# Substitutions in a nanobody designed against Megasphaera YqeC

The target was YqeC, a putative selenium-dependent hydroxylase accessory protein from Megasphaera, and the sequence used may represent one domain of it. The binding site comprised a helical stretch near the C terminus, together with neighboring loop, helix and strand residues. The binder was a 118-residue nanobody, numbered sequentially along its chain. All structures and binding effects described here were computed, not measured.

Target sequence: MNIVVYKKDSDEHVSTLWEGIGRILPELARTDVPVVLAVTGAGGKTTCIAALARELMDRGKRVLVVTTTHMYQPERYGVLTDDAAAIVRQMRETGIAVAGLPCDGGKISYIGDAAYHTAARHADVVLVEADGSRRLPFKVPGANEPVLPARCDAVLSIAGLSALGRSLQAVCFRWNEAADAARRFGRTFPQEAADGTVPLSISLFARLWQNCCLSGMAWDIPVLPVLNQADTPQHRIAASLIFQEMDLPAGLITSFAGKEGIPCI

Starting nanobody: QVQLQESGGGLVQAGGSLRLSCAASAAISRFEIMGWYRQAPGKERAAAAAATRSGHASAADSVKGRFTISRDNAKNTVYLQMNSLKPEDTAVYYCAAINYDTFEVDYWGQGTQVTVSS

This is the structural model for those sequences.
């Protein structure tokens, strides 16, 4: 696992995702109430959730993982019911509960507000998978995405660097909805993206992500940009260039490729 | 065809500095991204630094703060300033022109050896 805190005047290597989040959003690291993080976008959302959940469990924290849409059934820590007592028991016993109601396609769905609010009060951190990506490395939000919980302390917005240099239509879920997304956000649509065969250059990645993806998260909630799949030095350099092109003050550059294997829940 | 030729390599003591130069046979302003890669003994070639035409630059974590890439359009040359050199920086250093659209290297230099002694 490789995690870099990007900032305009320096980059800093940190050992955990939670440390990286705390360097950018220090208020989250000190709350007495459950911290609720929504995770949106594409390019390894479930991997980032799994990594964060496991590192928090190893620190003795109780973690609730849910989806407001659909996610694949967990391999571990699953509680496939809306019984809040069972969910809380799982968190107490192991540190992690991945709660959801079984649905078609080997997936789970939202547990409902009653079960969610009861279980969330017993967590230290709640992680919410708030949209789908069809396992692609990049995406544009649909008109009704993301689906945020009523209280959300921050949004982790993820895009995958494996999309670079590949055709837009091959790597971007909802690529043909980007013009509509830019309009909803009052932003400039990058016209070259009207052609799905265009390669996703550093500049197009930056403009598309900024104008059609991150801008749609103009809530009164902090948004933490995350560039994942930074698996090579070239990808890590590209991530820094993307953040500079976007003129972002801070973000995370992450990789889970390595000898340790991919985190699992 | 574009030819890239590196110079400025050599032997240097740890803590020392070197400046690598890369002369291009075509105007470097044609290339959106220019970079330096290095290959240490027994390792794969890896990106060390890159700069865009717009003036953005970044370096790999292992050399950040010590290595600086720059472009001089008037001399048609790309530089790598290497400070506070460590024995781990011993490698063959390659200049590269990176394809803006595909994010792959279009042209490689021949390479220049940098050796950092203890």
């Amino acid at each position: 696992m490789n995690i870099v805190v990007y900032k305009k005047d320096s980059d800093e290597h940190v050992s955990t995702l939670w440390e990286g989040i705390g360097r950018i959003l220090p208020e989250l690291a000190r709350t007495d109430v459950p911290v609720v993080l929504a995770v949106t976008g594409a390019g390894g959302k479930t991997t980032c959730i799994a990594a964060l959940a496991r590192e928090l469990m190893d620190r003795g924290k109780r973690v609730l993982v849910v989806t407001t849409t659909h996610m694949y059934q967990p391999e571990r820590y699953g509680v496939l019911t809306d019984d809040a007592a069972a969910i809380v028991r799982q968190m107490r016993e192991t540190g992690i509960a991945v709660a959801g109601l079984p649905c078609d396609g080997g997936k789970i769905s939202y547990i409902g507000d009653a079960a969610y609010h009861t279980a969330a009060r017993h967590a230290d951190v709640v992680l919410v998978e708030a949209d789908g990506s069809r396992r692609l490395p990049f995406k544009v939000p649909g008109a009704n995405e993301p689906v945020l919980p009523a209280r959300c302390d921050a949004v982790l917005s993820i895009a995958g660097l494996s999309a670079l240099g590949r055709s837009l239509q091959a790597v971007c879920f909802r690529w043909n909805e980007a013009a509509d997304a830019a309009r909803r956000f009052g932003r400039t649509f990058p016209q070259e993206a009207a052609d799905g065969t265009v390669p996703l250059s550093i500049s197009l990645f930056a403009r598309l992500w900024q104008n059609c993806c991150l801008s749609g998260m103009a809530w009164d909630i902090p948004v933490l940009p995350v560039l994942n799949q930074a698996d090579t030095p070239q990808h890590r350099i590209a991530a820094s260039l993307i953040f500079q092109e976007m003129d972002l003050p801070a973000g995370l550059i992450t990789s889970f490729a390595g000898k340790e294997g991919i985190p699992c829940i | 065809q574009v030819q890239l030729q590196e110079s400025g390599g050599g032997l240097v003591q740890a803590g020392g500095s070197l400046r690598l130069s890369c002369a291009a046979s075509a105007a470097i302003s044609r290339f959106e991204i220019m970079g330096w890669y290095r290959q240490a003994p027994g390792k794969e070639r890896a990106a060390a630094a890159a700069a865009t035409r717009s003036g953005h630059a970044s370096a790999a974590d292992s050399v950040k703060g010590r290595f600086t890439i720059s472009r001089d359009n008037a001399k048609n040359t790309v530089y790598l300033q290497m400070n506070s050199l460590k024995p781990e920086d011993t490698a063959v250093y390659y200049c590269a022109a990176i394809n803006y659209d595909t994010f792959e290297v279009d042209y490689w230099g021949q390479g220049t050896q940098v050796t950092v002694s203890s």

In the starting model, the nanobody's CDR2 lay against target residues Ser240 to Glu245, while CDR3 reached Leu164, the segment from Pro199 to Ser203, Gln234 and Ala238. In the framework, Tyr37 hydrogen-bonded to target Gln234, Ala47 touched Pro233 and Gln234, and Lys64 formed a salt bridge with Asp11. Each mutant carried one nanobody substitution and was compared with the current lead, initially this starting design.

## p.Phe103Arg

Phe103, in CDR3, rested against target Leu164, Ile202, Gln234 and Ala238 and made a backbone hydrogen bond to Gln234. With arginine in its place, the mutant was predicted to bind far less well than the current lead, and it was set aside. No reliable binding arrangement emerged. A charged side chain was probably a poor fit for this largely nonpolar patch.

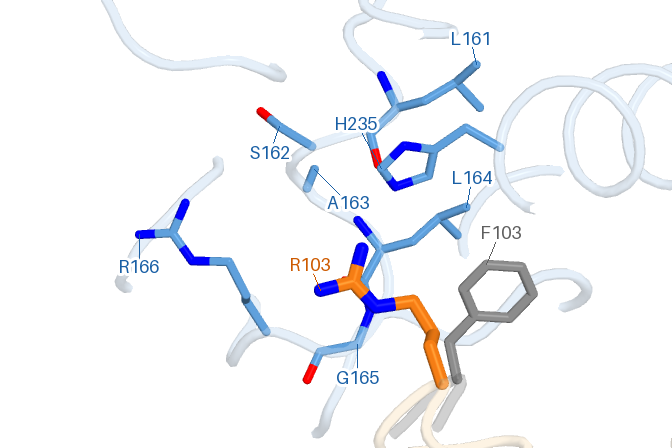
The p.Phe103Arg mutant overlaid on the earlier design's pose near target Leu164, Gly165 and His235, with the old side chain gray, the new one orange and target residues blue. These views use one predicted model apiece and draw its polar contacts as dashes; the discussion ignores those that don't recur across predictions.

## p.Ser58Ala

Ser58, in CDR2, hydrogen-bonded to target Ser240 and contacted Leu241. Predicted affinity rose with alanine, and this mutant became the current lead. Ala58 gave up the hydrogen bond but nestled against both Ile237 and Leu241. A methyl group likely suited these aliphatic neighbors better than a hydroxyl, which is costly to withdraw from water.

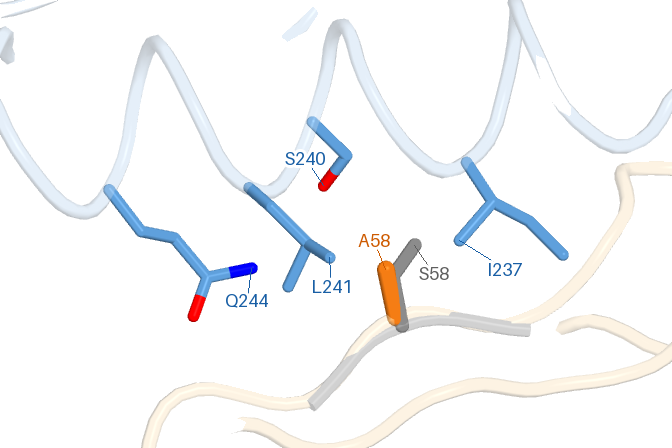
The p.Ser58Ala substitution beside target Ile237, Ser240, Leu241 and Gln244.

## p.Asp101Leu

Asp101, in CDR3, lay against target Pro199. Leucine here seemed to hurt predicted binding severely and was not retained. Leu101 still touched Pro199, but nanobody Tyr37 lost its hydrogen bond to target Gln234, and Ala47 lost contact with Pro233. These distant changes suggested that aspartate helped to hold the loop, and with it the whole nanobody, in position.

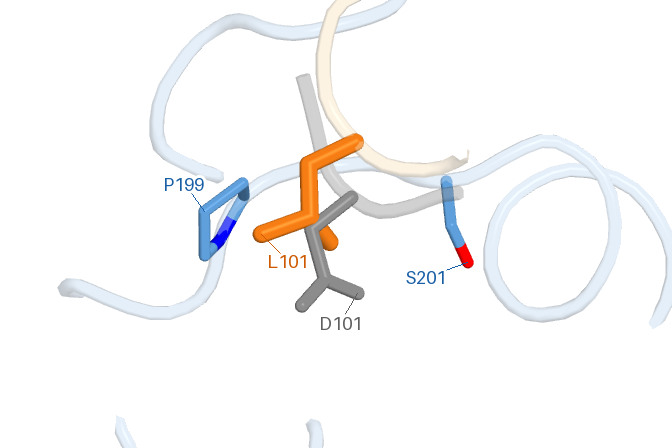
The p.Asp101Leu substitution with target Pro199 and Ser201.

## p.His56Asn

In the current lead, His56 of CDR2 leaned on target Gln244. Exchanging it for asparagine left predicted binding essentially as it was, so histidine stayed. Asn56 preserved the Gln244 contact and added a hydrogen bond to Glu245. That bond may merely have replaced bonds to water, leaving the two compact polar residues roughly equivalent.

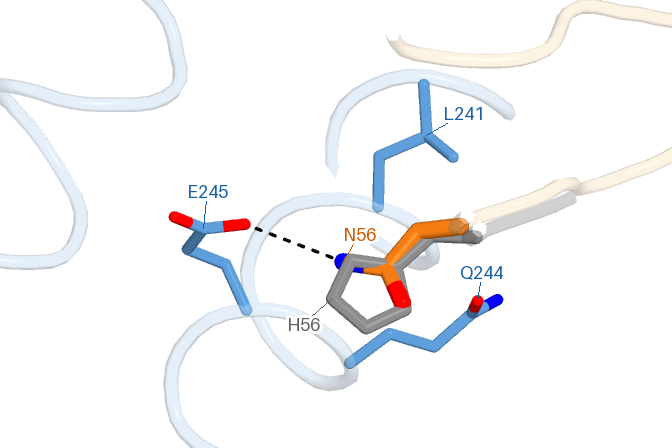
The p.His56Asn substitution near target Leu241, Gln244 and Glu245.

## p.Ser54Asp

Ser54, in CDR2, only grazed target Glu245. Relative to the current lead, aspartate made the predicted interaction far weaker, and the mutant was dropped. Asp54 placed its negative charge close to that of Glu245. Repulsion was the likely cause, turning a marginal contact into a substantial penalty.

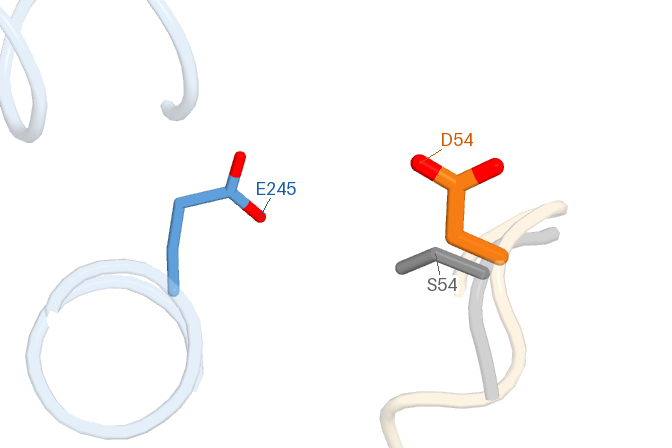
The p.Ser54Asp substitution and target Glu245.

## p.Thr102Asp

Thr102, in CDR3, made only slight contact with target Gly165. The aspartate mutant was predicted to be a poorer binder than the current lead and was not kept. Asp102 sat more closely against Gly165, while neighboring Asp101 gained a hydrogen bond to target Ser201, as well as packing and a backbone hydrogen bond with Ile202. An unfavorable approach of nanobody Asp61 to target Asp11 also disappeared. However, the framework contacts from Tyr37 to Gln234 and from Ala47 to Pro233 were lost, and this apparently outweighed the gains.

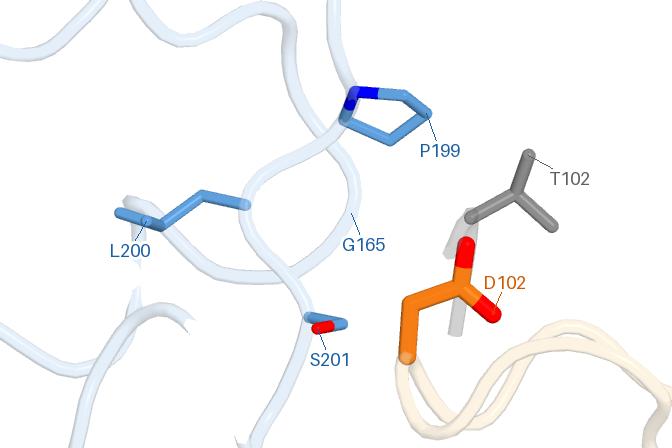
The p.Thr102Asp substitution, with the earlier binder overlaid on the new pose, near target Gly165, Pro199, Leu200 and Ser201.

## p.Ala59Trp

Ala59, in CDR2, brushed target Ile237. Predicted affinity fell sharply with tryptophan, and alanine was kept. Despite its size, Trp59 made only glancing contact with Arg236 and Ile237, and nanobody Phe103 lost its backbone hydrogen bond to target Gln234. The large ring probably disturbed the fit without finding a pocket of its own.

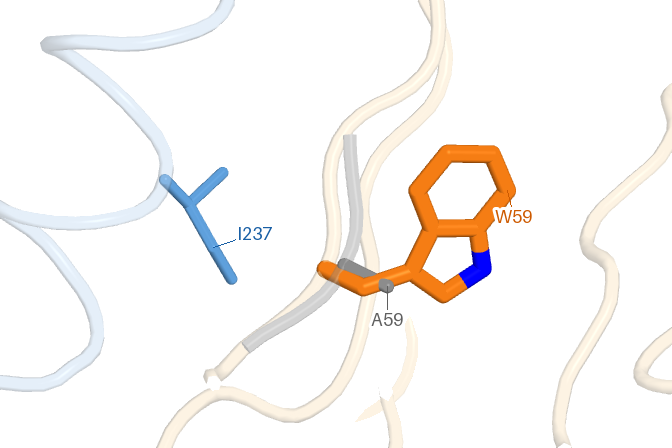
The p.Ala59Trp substitution next to target Ile237.

## p.Phe103Leu

This mutant placed leucine at the CDR3 position where phenylalanine bridged target Leu164, Ile202, Gln234 and Ala238. The substitution appeared to harm predicted binding, though less than arginine had, and was discarded. Leu103 still reached Leu164 and Ile202, but no longer touched Ala238 or Gln234, and the backbone hydrogen bond was gone. The links from nanobody Tyr37 to Gln234 and from Ala47 to Pro233 also vanished. Hydrophobic character alone therefore seemed insufficient, and the breadth of the ring was probably needed to span the patch.

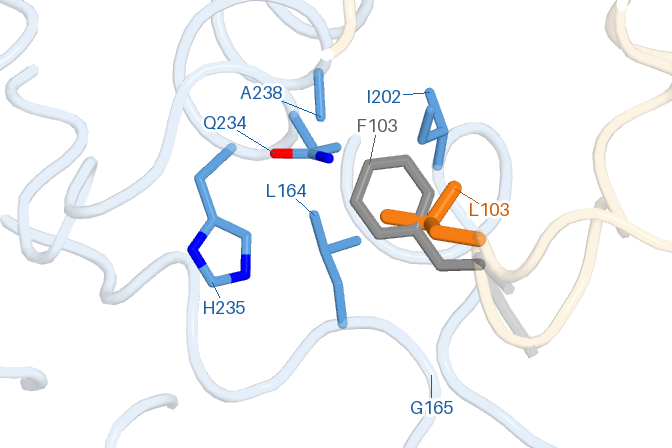
The p.Phe103Leu substitution among target Leu164, Gly165, Ile202, Gln234, His235 and Ala238.

## p.Thr52Ser

Thr52, in CDR2, sat against target Leu241. Trimming it to serine had little net effect on predicted binding, and the current lead stood. Ser52 made no lasting target contact. Elsewhere, nanobody Ser54 and His56 gained hydrogen bonds to target Glu245 and Gln244, respectively, while Tyr100 left Ser201 and Lys64 approached the similarly charged Arg236. These gains and losses may have canceled.

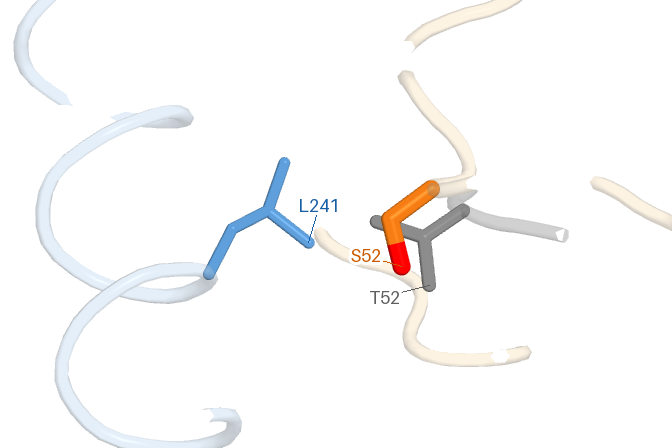
The p.Thr52Ser substitution beside target Leu241.

## p.Asp101Arg

Arginine reversed the charge of Asp101, the CDR3 residue adjoining target Pro199. The predicted interaction was far weaker than that of the current lead, and the substitution was not adopted. Arg101 maintained contact with Pro199, but the hydrogen bond from nanobody Tyr37 to target Gln234 disappeared, as it had with leucine. Both results pointed to a role for aspartate's small size or negative charge, although the direct contacts did not explain the preference.

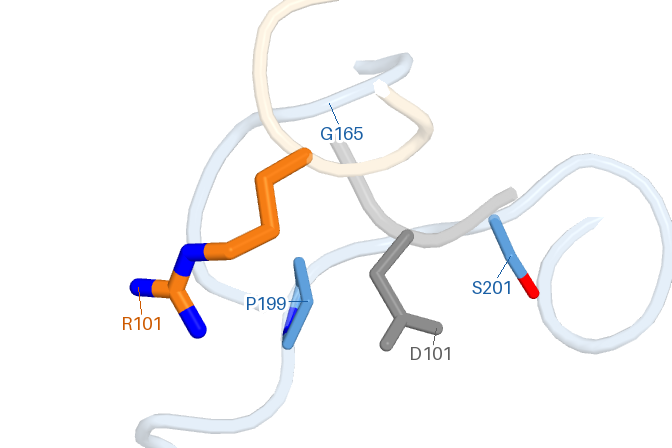
The p.Asp101Arg substitution with target Gly165, Pro199 and Ser201.

## p.His56Arg

Arginine was next placed at CDR2 position 56, where histidine contacted target Gln244. The current lead was predicted to remain the better binder and was retained. Arg56 also touched Gln244, but formed no salt bridge with nearby Glu245. The contacts offered no clear explanation, though the tolerance for asparagine suggested that a compact side chain fitted better than a long, flexible one.

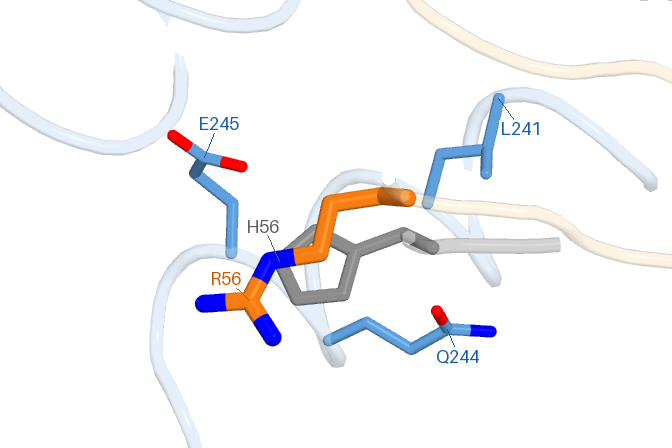
The p.His56Arg substitution near target Leu241, Gln244 and Glu245.

## p.Thr52Trp

Tryptophan replaced Thr52, the CDR2 residue abutting target Leu241. Predicted affinity dropped steeply, and threonine was kept. The mutant could not be placed on the target with confidence. Since serine had been tolerated, the position probably had room only for a small side chain.

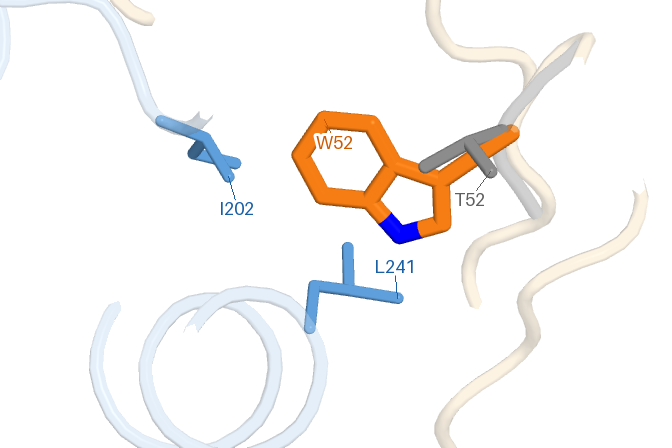
The p.Thr52Trp mutant overlaid on the earlier design's pose, with target Ile202 and Leu241.

## p.Ala57Leu

Ala57, in CDR2, hydrogen-bonded to target Gln244 through its backbone. Leucine seemed to impair predicted binding and was not carried forward. The backbone bond persisted, and the larger side chain gained no contact. The contacts did not account for the decline, although extra hydrophobic surface without a partner may have contributed.

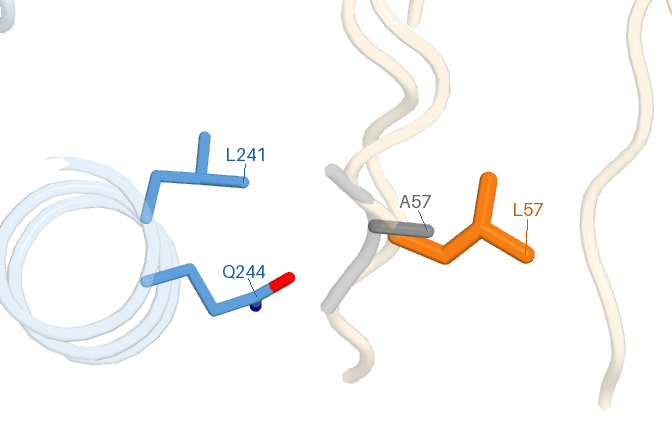
The p.Ala57Leu substitution beside target Leu241 and Gln244.

## p.Tyr100Pro

Tyr100, in CDR3, lay across target Ser201 and Ser203. Proline strengthened predicted binding, and this mutant became the current lead. Pro100 only skimmed Ser201, so direct contact did not explain the gain. Proline restricts backbone rotation and may have steadied the loop carrying Asp101 and Phe103, or removal of the bulky ring may have allowed a closer fit.

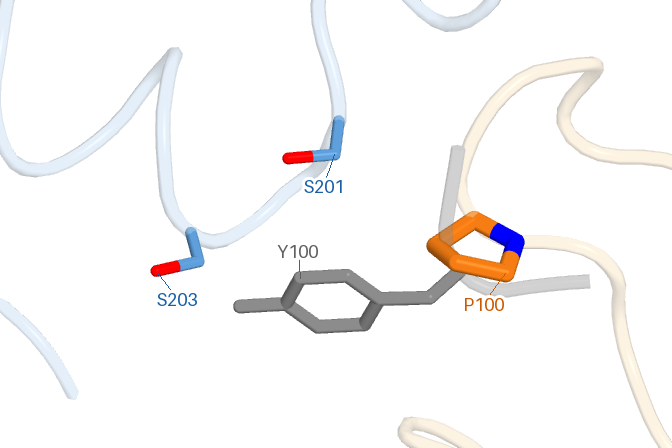
The p.Tyr100Pro substitution with target Ser201 and Ser203.

## The resulting design

The best design combined p.Ser58Ala and p.Tyr100Pro. It was predicted to bind far better than the starting nanobody, and its interface was modelled with confidence.

Final nanobody: QVQLQESGGGLVQAGGSLRLSCAASAAISRFEIMGWYRQAPGKERAAAAAATRSGHAAAADSVKGRFTISRDNAKNTVYLQMNSLKPEDTAVYYCAAINPDTFEVDYWGQGTQVTVSS

Compared with the start, nanobody Ile33 in CDR1 now contacted target Ile202, and Phe103 additionally reached His235. Framework Asp61 formed a hydrogen bond with His13 and a salt bridge with Arg236.

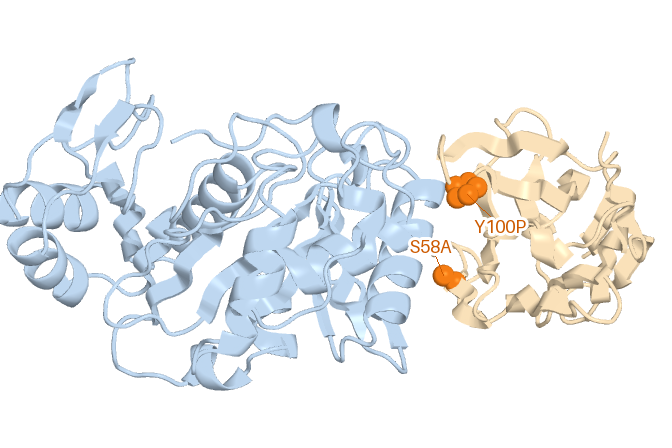
The whole final complex, with the target pale blue, the binder pale orange and side chains that differ from the start shown as orange spheres.

## What the target wants from a binder

The predictions favored a broad aromatic side chain at nanobody position 103, spanning target Leu164, Ile202, Gln234 and Ala238, supported by proline at 100, aspartate at 101 and threonine at 102. They also favored preserving the hydrogen bonds from Tyr37 and the Phe103 backbone to target Gln234, since every mutant seen to lose either fared worse.

Along the target helix from Ile237 to Glu245, the models preferred modest side chains in CDR2: alanine at 58 against Ile237 and Leu241, threonine or serine at 52, alanine at 57 and 59, and histidine or asparagine at 56. They disfavored bulk at 52, 57 and 59, negative charge at 54 or 102, arginine at 56, and leucine or arginine at 101 or 103. Overall, the predictions favored a close fit that kept the framework seated on target Pro233 and Gln234 over additional hydrogen bonds or larger side chains.